# A nanobody against an archaeal peroxiredoxin

The surface this nanobody covers lies on an archaeal thioredoxin-dependent peroxiredoxin, where strands bearing hydrophobic side chains meet helices and loops carrying charged ones.

Target sequence: MASLLAPGTVAPDFTARDQDGNPVRLEDLRGRPVVLYFYPADDTPGCTREACAFRDRIEAFRSAGALVFGVSTQDEASHREFRDKYALNFPLLADPTKELSRRYNALGLLGVAKRVTYVIGPEGTIRAAFQKVDPKAHEREALRAVAAIQGGTP

Starting nanobody: QVQLQESGGGLVQAGGSLRLSCAASGRSFYAFTFGWFRQAPGTEREFVAAINWYYETTYYADSVKGRFTISIDKAKNTVYLQMNSLKPEDTAVYYCAASKDWRDPRAMDYWGQGTQVTVSS

Here is the predicted structure of the unmutated complex.
């Protein structure tokens, strides 16, 4: 169906609430690299491995000045349980209307998100986009892409 | 379009405690670092403490380490400065400040009006 948004594309704007109801708007994140990773469902084996990989490496993202957000179509309460169960240390964005997932060509069959990751530059354009089978590859590739942004930062 | 409103200043005896609040509005703040600065008459404004909104990493001036604690309440969009073991030399106008420039937390873009803290001996 729809392919990933290509590097160089202006990242679609959004406003979504995290697991605690706090609003996040992409336009307000300008100046920082943003990792926006979509995943099918809270508390499933692959999605847990992916989230824990980001959790375990969050300091590397911090050192590079990057902000990490996970996105699925489940609600805030589901995300809160997932965050608490695995001690996740980054926000999970609720997308129950599926609009955020749709704008990023990340909405899969049956109304769940695909496992795709975007790295958005501080200027608001997509710098990397990937869809990997191995859930842990998303953290590694995202960090590599973020490091490349910092290495070229004016 | 960021607005910062300090509160909680006042008169307190040496050794006492005071908590300053900074209510922030105008946008979401996940990309921001917040700071407290202070200025006594006849001196330059000096850094006191800072906190990164997303990571909650904190930074303190040496003169306040162990006595002051900066924190946030993301639900209320509020930054706090808990000041314990206050000394007369802590007397100053305290300013809340905010910046999107994560690489230089001392280059603040937005400033509050200030709140007076007076510590009597």
């Amino acid at each position: 169906m729809a392919s990933l948004l290509a590097p160089g594309t202006v990242a679609p704007d959004f406003t979504a609430r995290d697991q605690d109801g706090n609003p996040v708007r992409l336009e307000d994140l300008r100046g920082r690299p943003v990792v926006l990773y979509f995943y099918p469902a809270d508390d499933t084996p692959g999605c847990t491995r992916e989230a824990c990989a980001f959790r375990d490496r969050i300091e590397a993202f911090r050192s590079a000045g990057a902000l990490v957000f996970g996105v699925s179509t489940q609600d805030e309460a589901s995300h809160r349980e997932f965050r608490d169960k695995y001690a996740l240390n980054f926000p999970l964005l609720a997308d129950p209307t599926k609009e955020l997932s749709r704008r990023y060509n990340a909405l899969g069959l049956l109304g769940v998100a695909k496992r795709v990751t975007y790295v958005i530059g501080p200027e608001g354009t997509i710098r990397a986009a990937f869809q990997k089978v191995d859930p842990k590859a998303h953290e590694r590739e995202a960090l590599r892409a973020v490091a490349a942004i910092q290495g070229g930062t004016p | 379009q960021v607005q910062l409103q300090e509160s909680g200043g006042g008169l307190v005896q040496a050794g006492g405690s005071l908590r300053l609040s900074c209510a922030a509005s105008g946008r979401s703040f996940y990309a921001f670092t917040f700071g407290w600065f202070r200025q006594a008459p006849g001196t330059e404004r000096e850094f006191v403490a800072a906190i990164n909104w997303y990571y909650e990493t904190t930074y303190y001036a040496d003169s306040v380490k162990g006595r002051f604690t900066i924190s946030i309440d993301k639900a209320k969009n509020t930054v706090y400065l808990q000041m314990n073991s206050l000394k007369p030399e802590d007397t100053a106008v305290y300013y809340c400040a905010a910046s999107k420039d994560w690489r230089d937390p001392r280059a603040m873009d937005y400033w509050g009006q200030g709140t007076q803290v007076t510590v009597s001996s």

All structures and effects here come from computation, with none measured by experiment. Numbering runs sequentially along each chain, without an antibody scheme. Substitutions are always in the nanobody and are made on the running best, initially the starting design.

1. Tyr55 in CDR2 rests against target Arg62 and hydrogen-bonds to the backbone of target Arg62 and Ala66. How would you describe the predicted impact of isoleucine in its place? Strongly negative. No reliable pose emerges, perhaps because isoleucine offers neither a ring nor a hydroxyl.

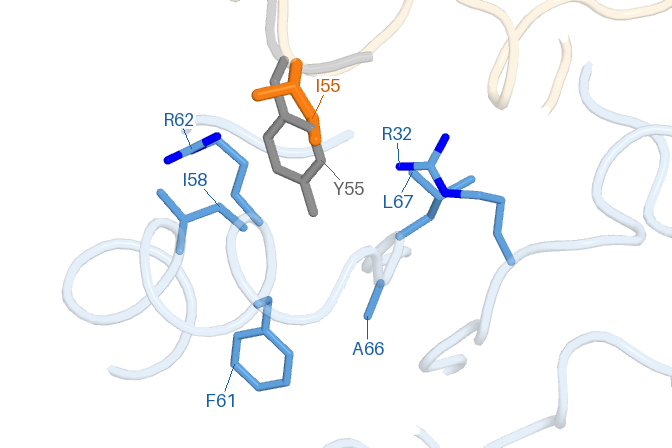
Isoleucine in place of Tyr55, overlaid on the earlier pose near target Arg62 and Ala66, with the old side chain gray, the new orange and target residues blue. Here and below, any dashes link polar atoms that lie close in one sampled model; only those that persist from model to model count as bonds in the text.

2. Arg27 in CDR1 lies against target Asp28. With phenylalanine in its place, does predicted binding retain, exceed or fall short of the running best's level? It exceeds it, and the substitution is kept. Phenylalanine touches the same aspartate, so the contacts leave the gain unexplained.

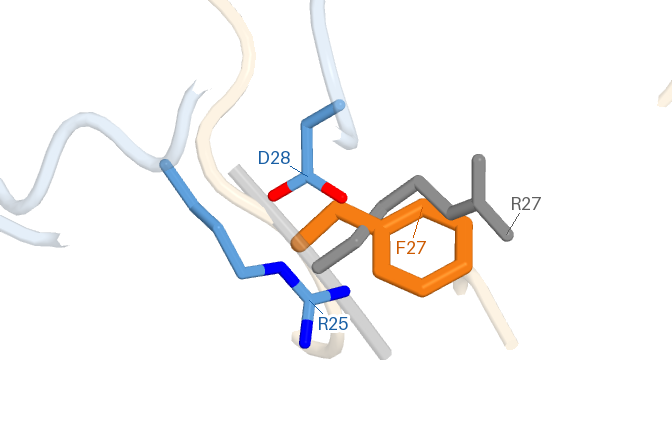
Phenylalanine in place of Arg27, near target Arg25 and Asp28.

3. Tyr55 now contacts target Arg62 and Leu67 and bonds to the target's Ala66 backbone. Does predicted binding survive tryptophan in its place intact? No, it weakens. The larger ring adds target Gly65 but loses the hydrogen bond, apparently a poor trade in this setting.

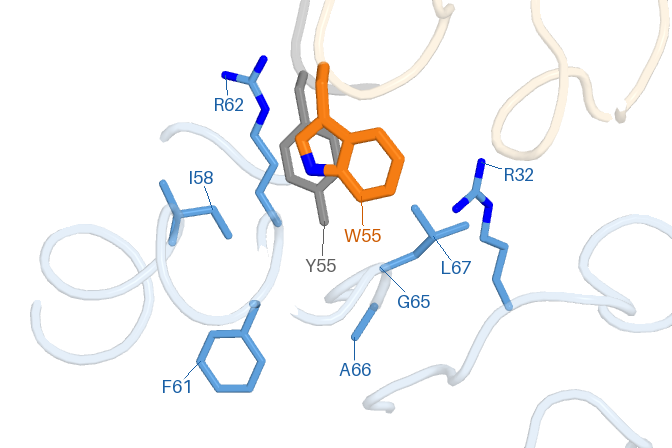
Tryptophan in place of Tyr55, near target Arg62, Gly65 and Leu67.

4. Ala31 touches target Leu29, Phe32 has no steady partner, and Trp102 in CDR3 meets target Arg32 and Gly65. What is the expected impact of glycine in place of Ala31 and tyrosine in place of both Phe32 and Trp102? Negative. Gly31 and Tyr32 only graze the target, and Tyr102 keeps just target Arg32. Thinner packing may be responsible.

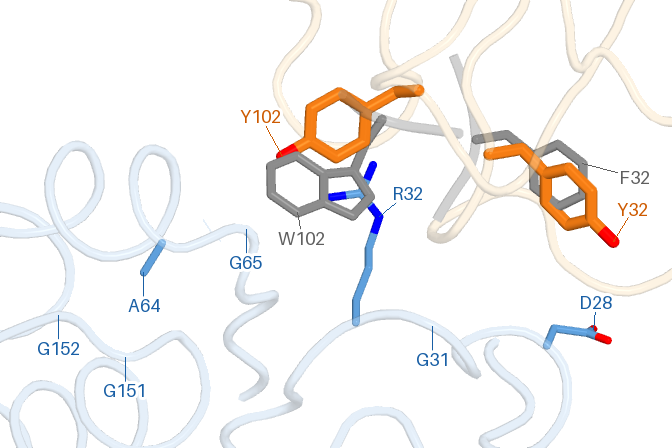
Tyrosine in place of Trp102 and Phe32, near target Asp28, Arg32 and Gly65.

5. Tyr54 nestles against target Leu67, Val68 and Pro91, bonding to the Val68 backbone. How does arginine in its place compare with the running best? Predicted binding falls far short, with no dependable pose. A charged side chain probably suits this hydrophobic patch poorly.

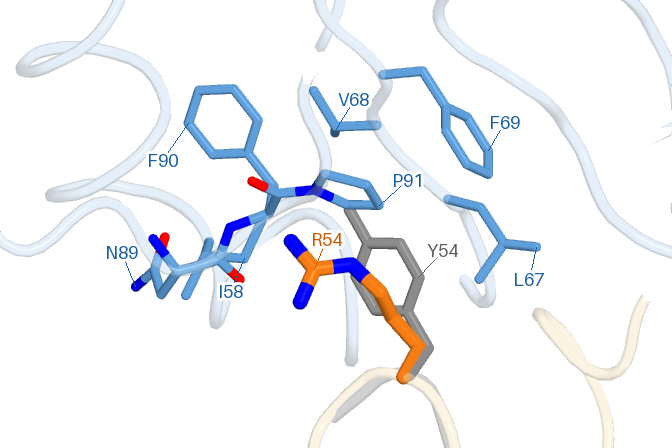
Arginine in place of Tyr54, overlaid on the earlier pose near target Leu67, Val68 and Pro91.

6. Ala31 sits against target Leu29. Does modelled binding survive glycine in its place, with nothing else changed? No, it weakens. Glycine merely brushes the target, and although Tyr54 gains target Phe69, Trp102 loses target Arg32 and Gly65. The missing methyl may help seat this version of the nanobody.

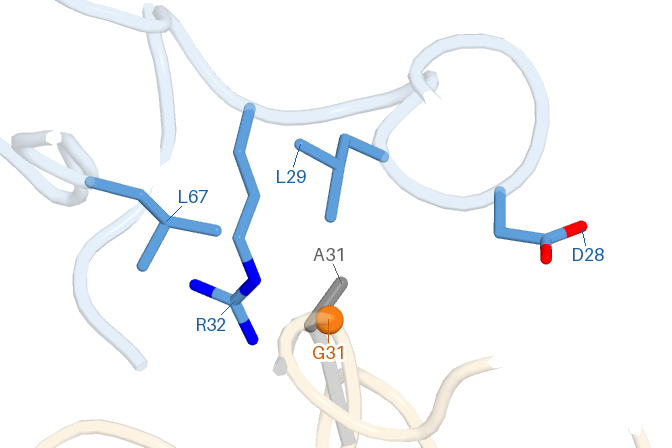
Glycine in place of Ala31, near target Leu29 and Arg32.

7. Phe27 touches target Asp28; Tyr30 bonds to target Asp18 and covers target Val24, Phe69 and Pro91; Tyr55 meets target Arg62, Ala66 and Leu67. What is the predicted impact of isoleucine, threonine and phenylalanine in their respective places? Negative. Ile27 shifts to target Arg25, Thr30 reaches only target Leu29 and Phe69, and Phe55 adds target Ile58. Both tyrosines' hydrogen bonds vanish, as does one from Ser28, but no single substitution can be blamed.

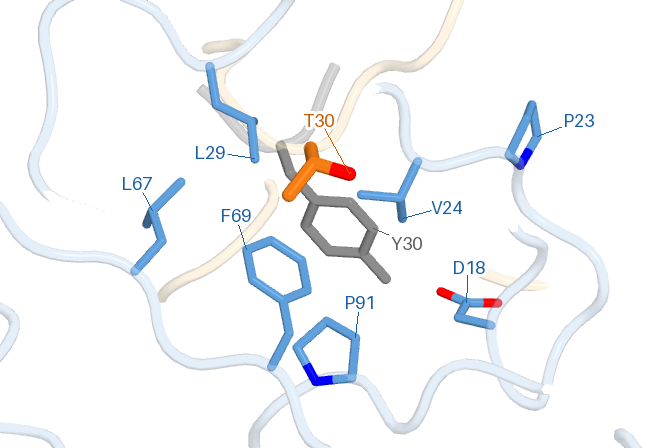
Threonine in place of Tyr30, near target Asp18, Leu29 and Phe69.

8. Tyr30 spans target Asp18, Val24, Phe69 and Pro91. Does glutamate in its place retain, exceed or fall short of the running best's predicted binding? It falls far short, yielding no trustworthy pose. Glutamate would likely face repulsion from the aspartate and cover the hydrophobic residues badly.

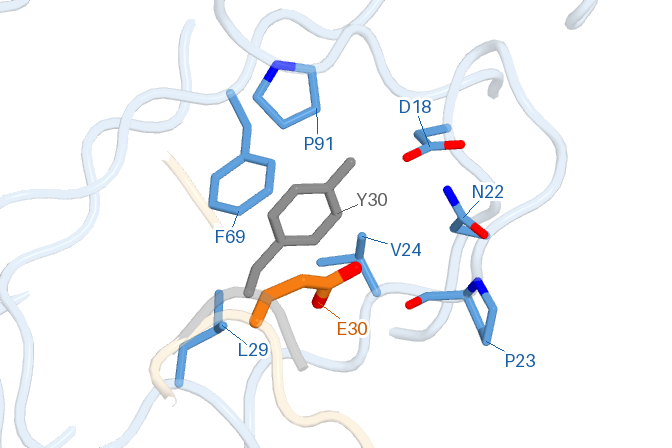
Glutamate in place of Tyr30, overlaid on the earlier pose near target Asp18, Val24 and Phe69.

9. Phe32 lacks a steady partner, Asn52 skims target Arg32, and Tyr55 meets target Arg62, Ala66 and Leu67. Does predicted binding survive tyrosine, aspartate and tryptophan in their respective places? Yes, and it improves, so all three are carried forward. Asp52 forms a salt bridge with target Arg32, Trp55 lies against target Ile58 and Arg62, and Tyr32 grazes target Asp28. Thr57 also bonds to target Arg62. Since tryptophan alone hurt, the salt bridge is a plausible cause, though it is not tested separately.

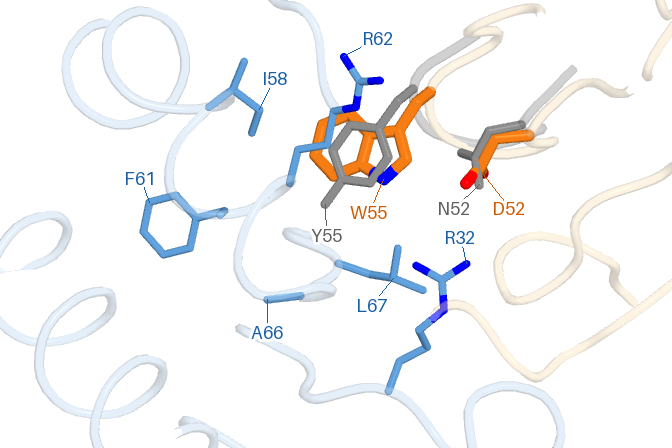
Tryptophan in place of Tyr55 and aspartate in place of Asn52, near target Arg32, Ile58 and Arg62.

10. Ser28 hydrogen-bonds to target Arg25 and Asp28, Ala31 touches target Leu29, and Tyr59 bonds to target Arg62. How would you describe the expected impact of phenylalanine, valine and arginine in their respective places? Strongly negative, with no convincing pose. Crowding in CDR1 or repulsion from target Arg62 could each contribute.

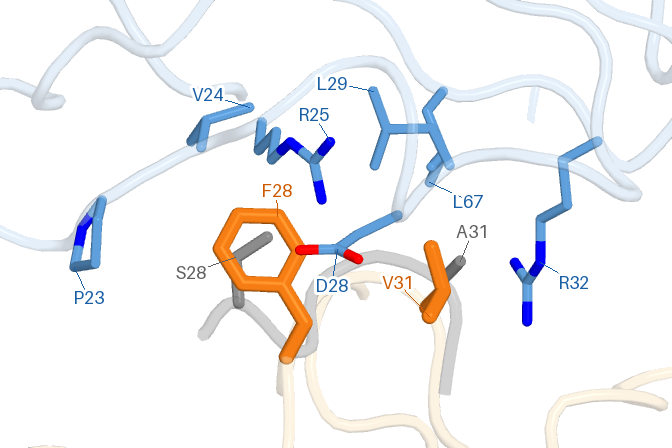
Phenylalanine in place of Ser28 and valine in place of Ala31, near target Arg25, Asp28 and Leu29.

11. Ala31 still contacts target Leu29. How does glycine in its place compare with the current running best? It exceeds it in predicted binding and is kept. Glycine makes only faint contact, but Ser28 gains target Pro23, Tyr30 gains target Asn22, and Thr33 bonds to target Arg32. The same substitution hurt earlier, so candidate 9's changes may let the loop settle closer once the methyl is gone.

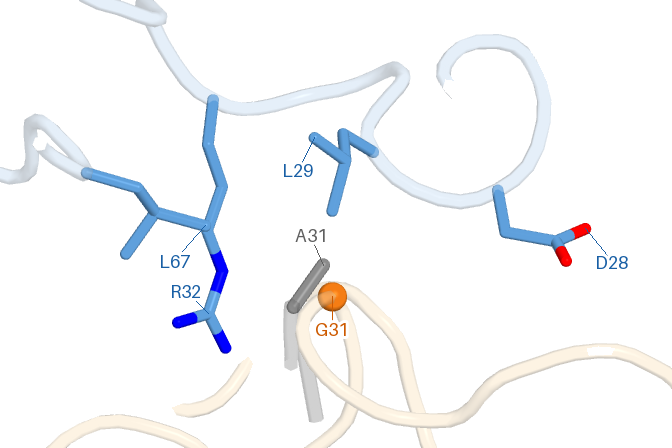
Glycine in place of Ala31, near target Asp28, Leu29 and Arg32.

12. Gly31 lightly brushes target Asp28, Leu29 and Arg32. Does modelled binding survive serine in its place? No, it weakens sharply. Serine bonds to the target's Asp28 backbone and touches target Leu29, but Ser28 rearranges, losing target Val24 and its bond to target Arg25. The added side chain seems to displace the loop.

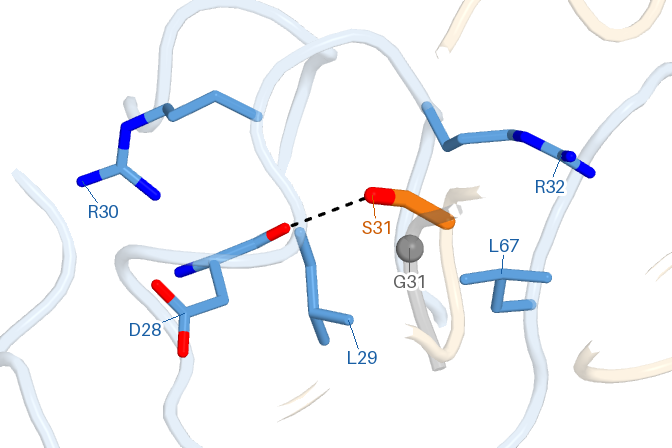
Serine in place of Gly31, near target Asp28 and Leu29.

13. Ser28 sits against target Pro23 and Val24, bonding to the target's Arg25 backbone and twice to its Asp28. What is the predicted impact of leucine in its place? Strongly negative. Leucine touches target Pro23, Arg25 and Asp28 without hydrogen bonds, while Tyr30 and Lys74 lose target Asn22. Bulk evidently cannot replace the polar network.

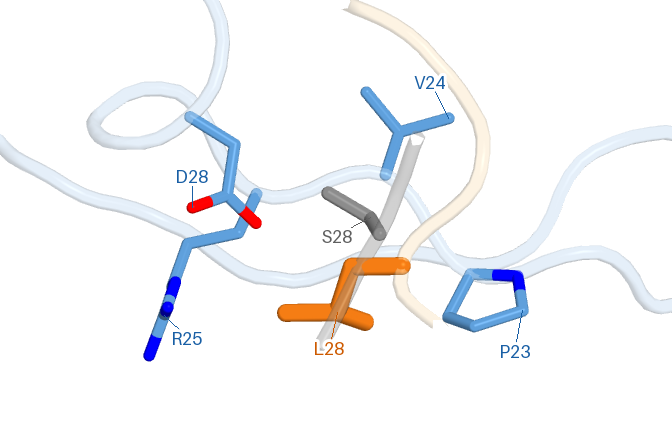
Leucine in place of Ser28, near target Pro23, Arg25 and Asp28.

14. Phe27 now leans on target Arg25. Does tryptophan in its place retain, exceed or fall short of the running best's predicted binding? It roughly retains it, and phenylalanine stays. Tryptophan meets the same arginine, suggesting that either ring serves.

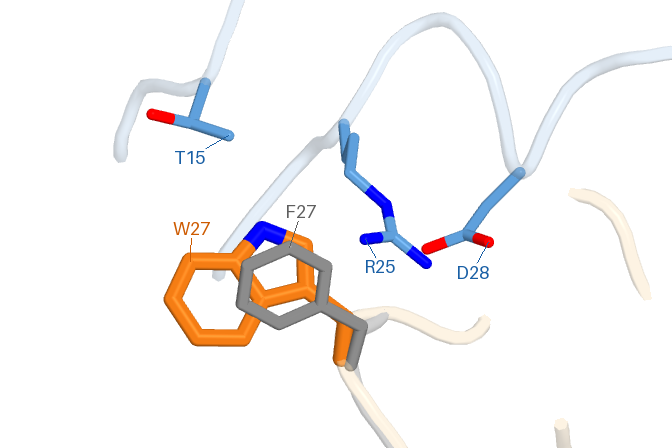
Tryptophan in place of Phe27, near target Thr15 and Arg25.

15. Does predicted binding survive leucine in place of Phe27, the partner of target Arg25? No, it weakens. Leucine keeps the contact, but a flat aromatic face probably pairs better with arginine's guanidinium group.

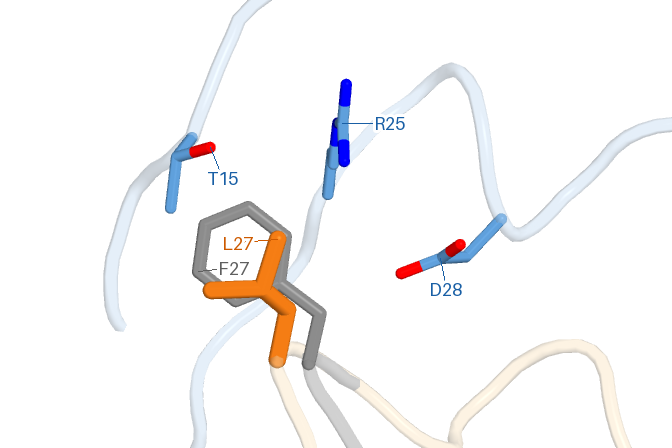
Leucine in place of Phe27, near target Thr15 and Arg25.

16. Phe27 touches target Arg25, Ser28 bonds to target Arg25 and Asp28, and Tyr32 skims target Asp28 and Arg32. What is the expected impact of leucine, asparagine and phenylalanine in their respective places? Strongly negative. Leu27 and Phe32 contact the same residues as before, but Asn28 keeps only a bond to target Asp28, and Tyr30 and Thr33 lose bonds to target Asn22 and Arg32. Leucine alone costs less, so the other substitutions probably add to the damage.

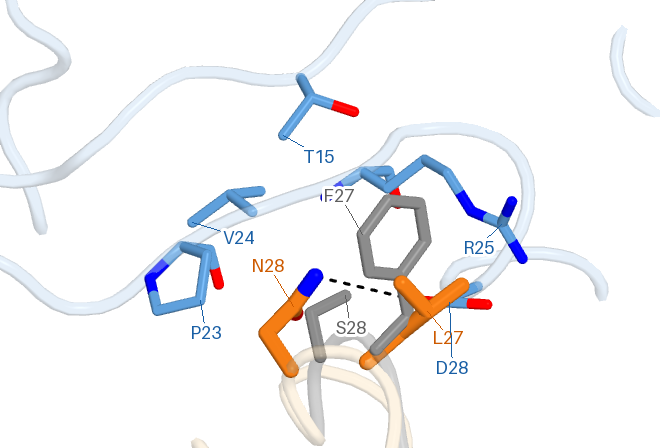
Asparagine in place of Ser28 and leucine in place of Phe27, near target Arg25 and Asp28.

17. Ser28 hydrogen-bonds to target Arg25 and Asp28. How does aspartate in its place compare with the running best? Predicted binding falls far short, and the pose is unreliable. The carboxylate likely repels the target's aspartate and lacks serine's hydrogen-bond donor.

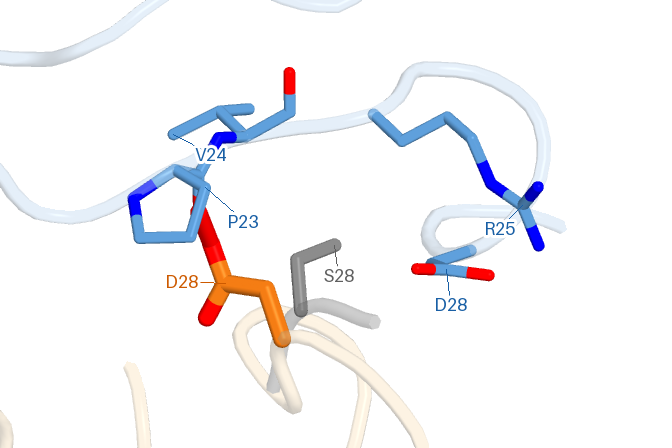
Aspartate in place of Ser28, near target Arg25 and Asp28.

18. Tyr32 grazes target Asp28 and Arg32, Asp52 pairs with target Arg32, and Trp55 covers target Ile58, Phe61, Arg62 and Leu67. Does modelled binding survive arginine in place of both Tyr32 and Asp52, with tyrosine in place of Trp55? No, it weakens greatly, leaving no credible pose. Two positive charges near target Arg32, one replacing its salt-bridge partner, are a likely cause.

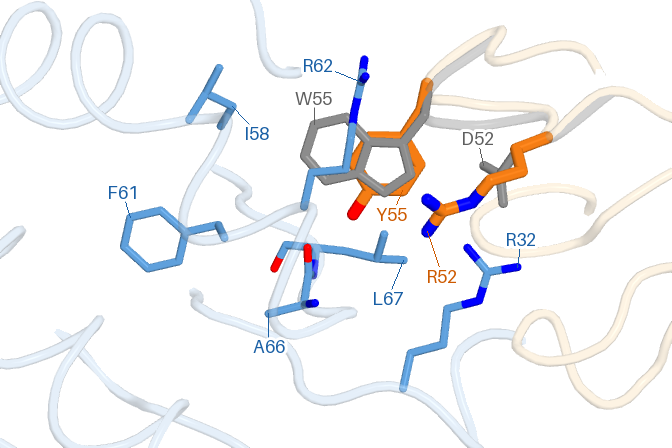
Tyrosine in place of Trp55 and arginine in place of Asp52, overlaid on the earlier pose near target Arg32 and Arg62.

The overall best is candidate 11, which carries Phe27, Gly31, Tyr32, Asp52 and Trp55. Its modelled interface is confident, and its predicted binding is far better than the starting design's.

Final nanobody: QVQLQESGGGLVQAGGSLRLSCAASGFSFYGYTFGWFRQAPGTEREFVAAIDWYWETTYYADSVKGRFTISIDKAKNTVYLQMNSLKPEDTAVYYCAASKDWRDPRAMDYWGQGTQVTVSS

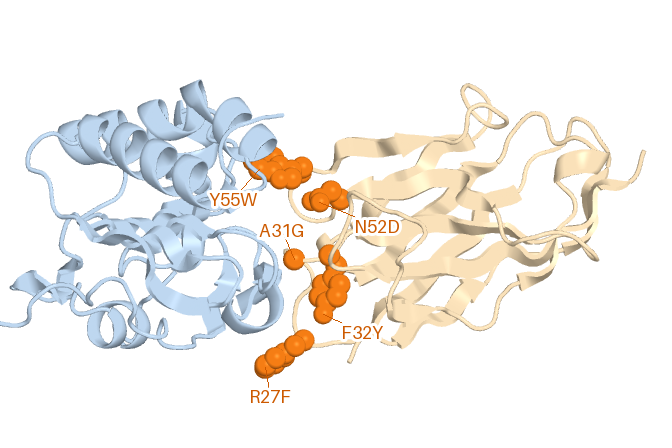
The final complex, with the target pale blue, the nanobody pale orange and side chains differing from the start as orange spheres.

Against this target, the predictions favor a binder anchored by CDR1 and CDR2. Tyr30 and Tyr54 cover the hydrophobic patch around target Phe69 and Pro91 while making hydrogen bonds. A small serine at 28 bonds to target Arg25 and Asp28, and an aromatic ring at 27 meets target Arg25. Aspartate at 52, facing target Arg32, is favored as a set with Tyr32 and Trp55, and only in that setting is glycine preferred at 31. The predictions disfavor charge at 30 or 54, larger or acidic residues at 28, serine at 31, isoleucine at 55 and, probably, positive charge near target Arg32.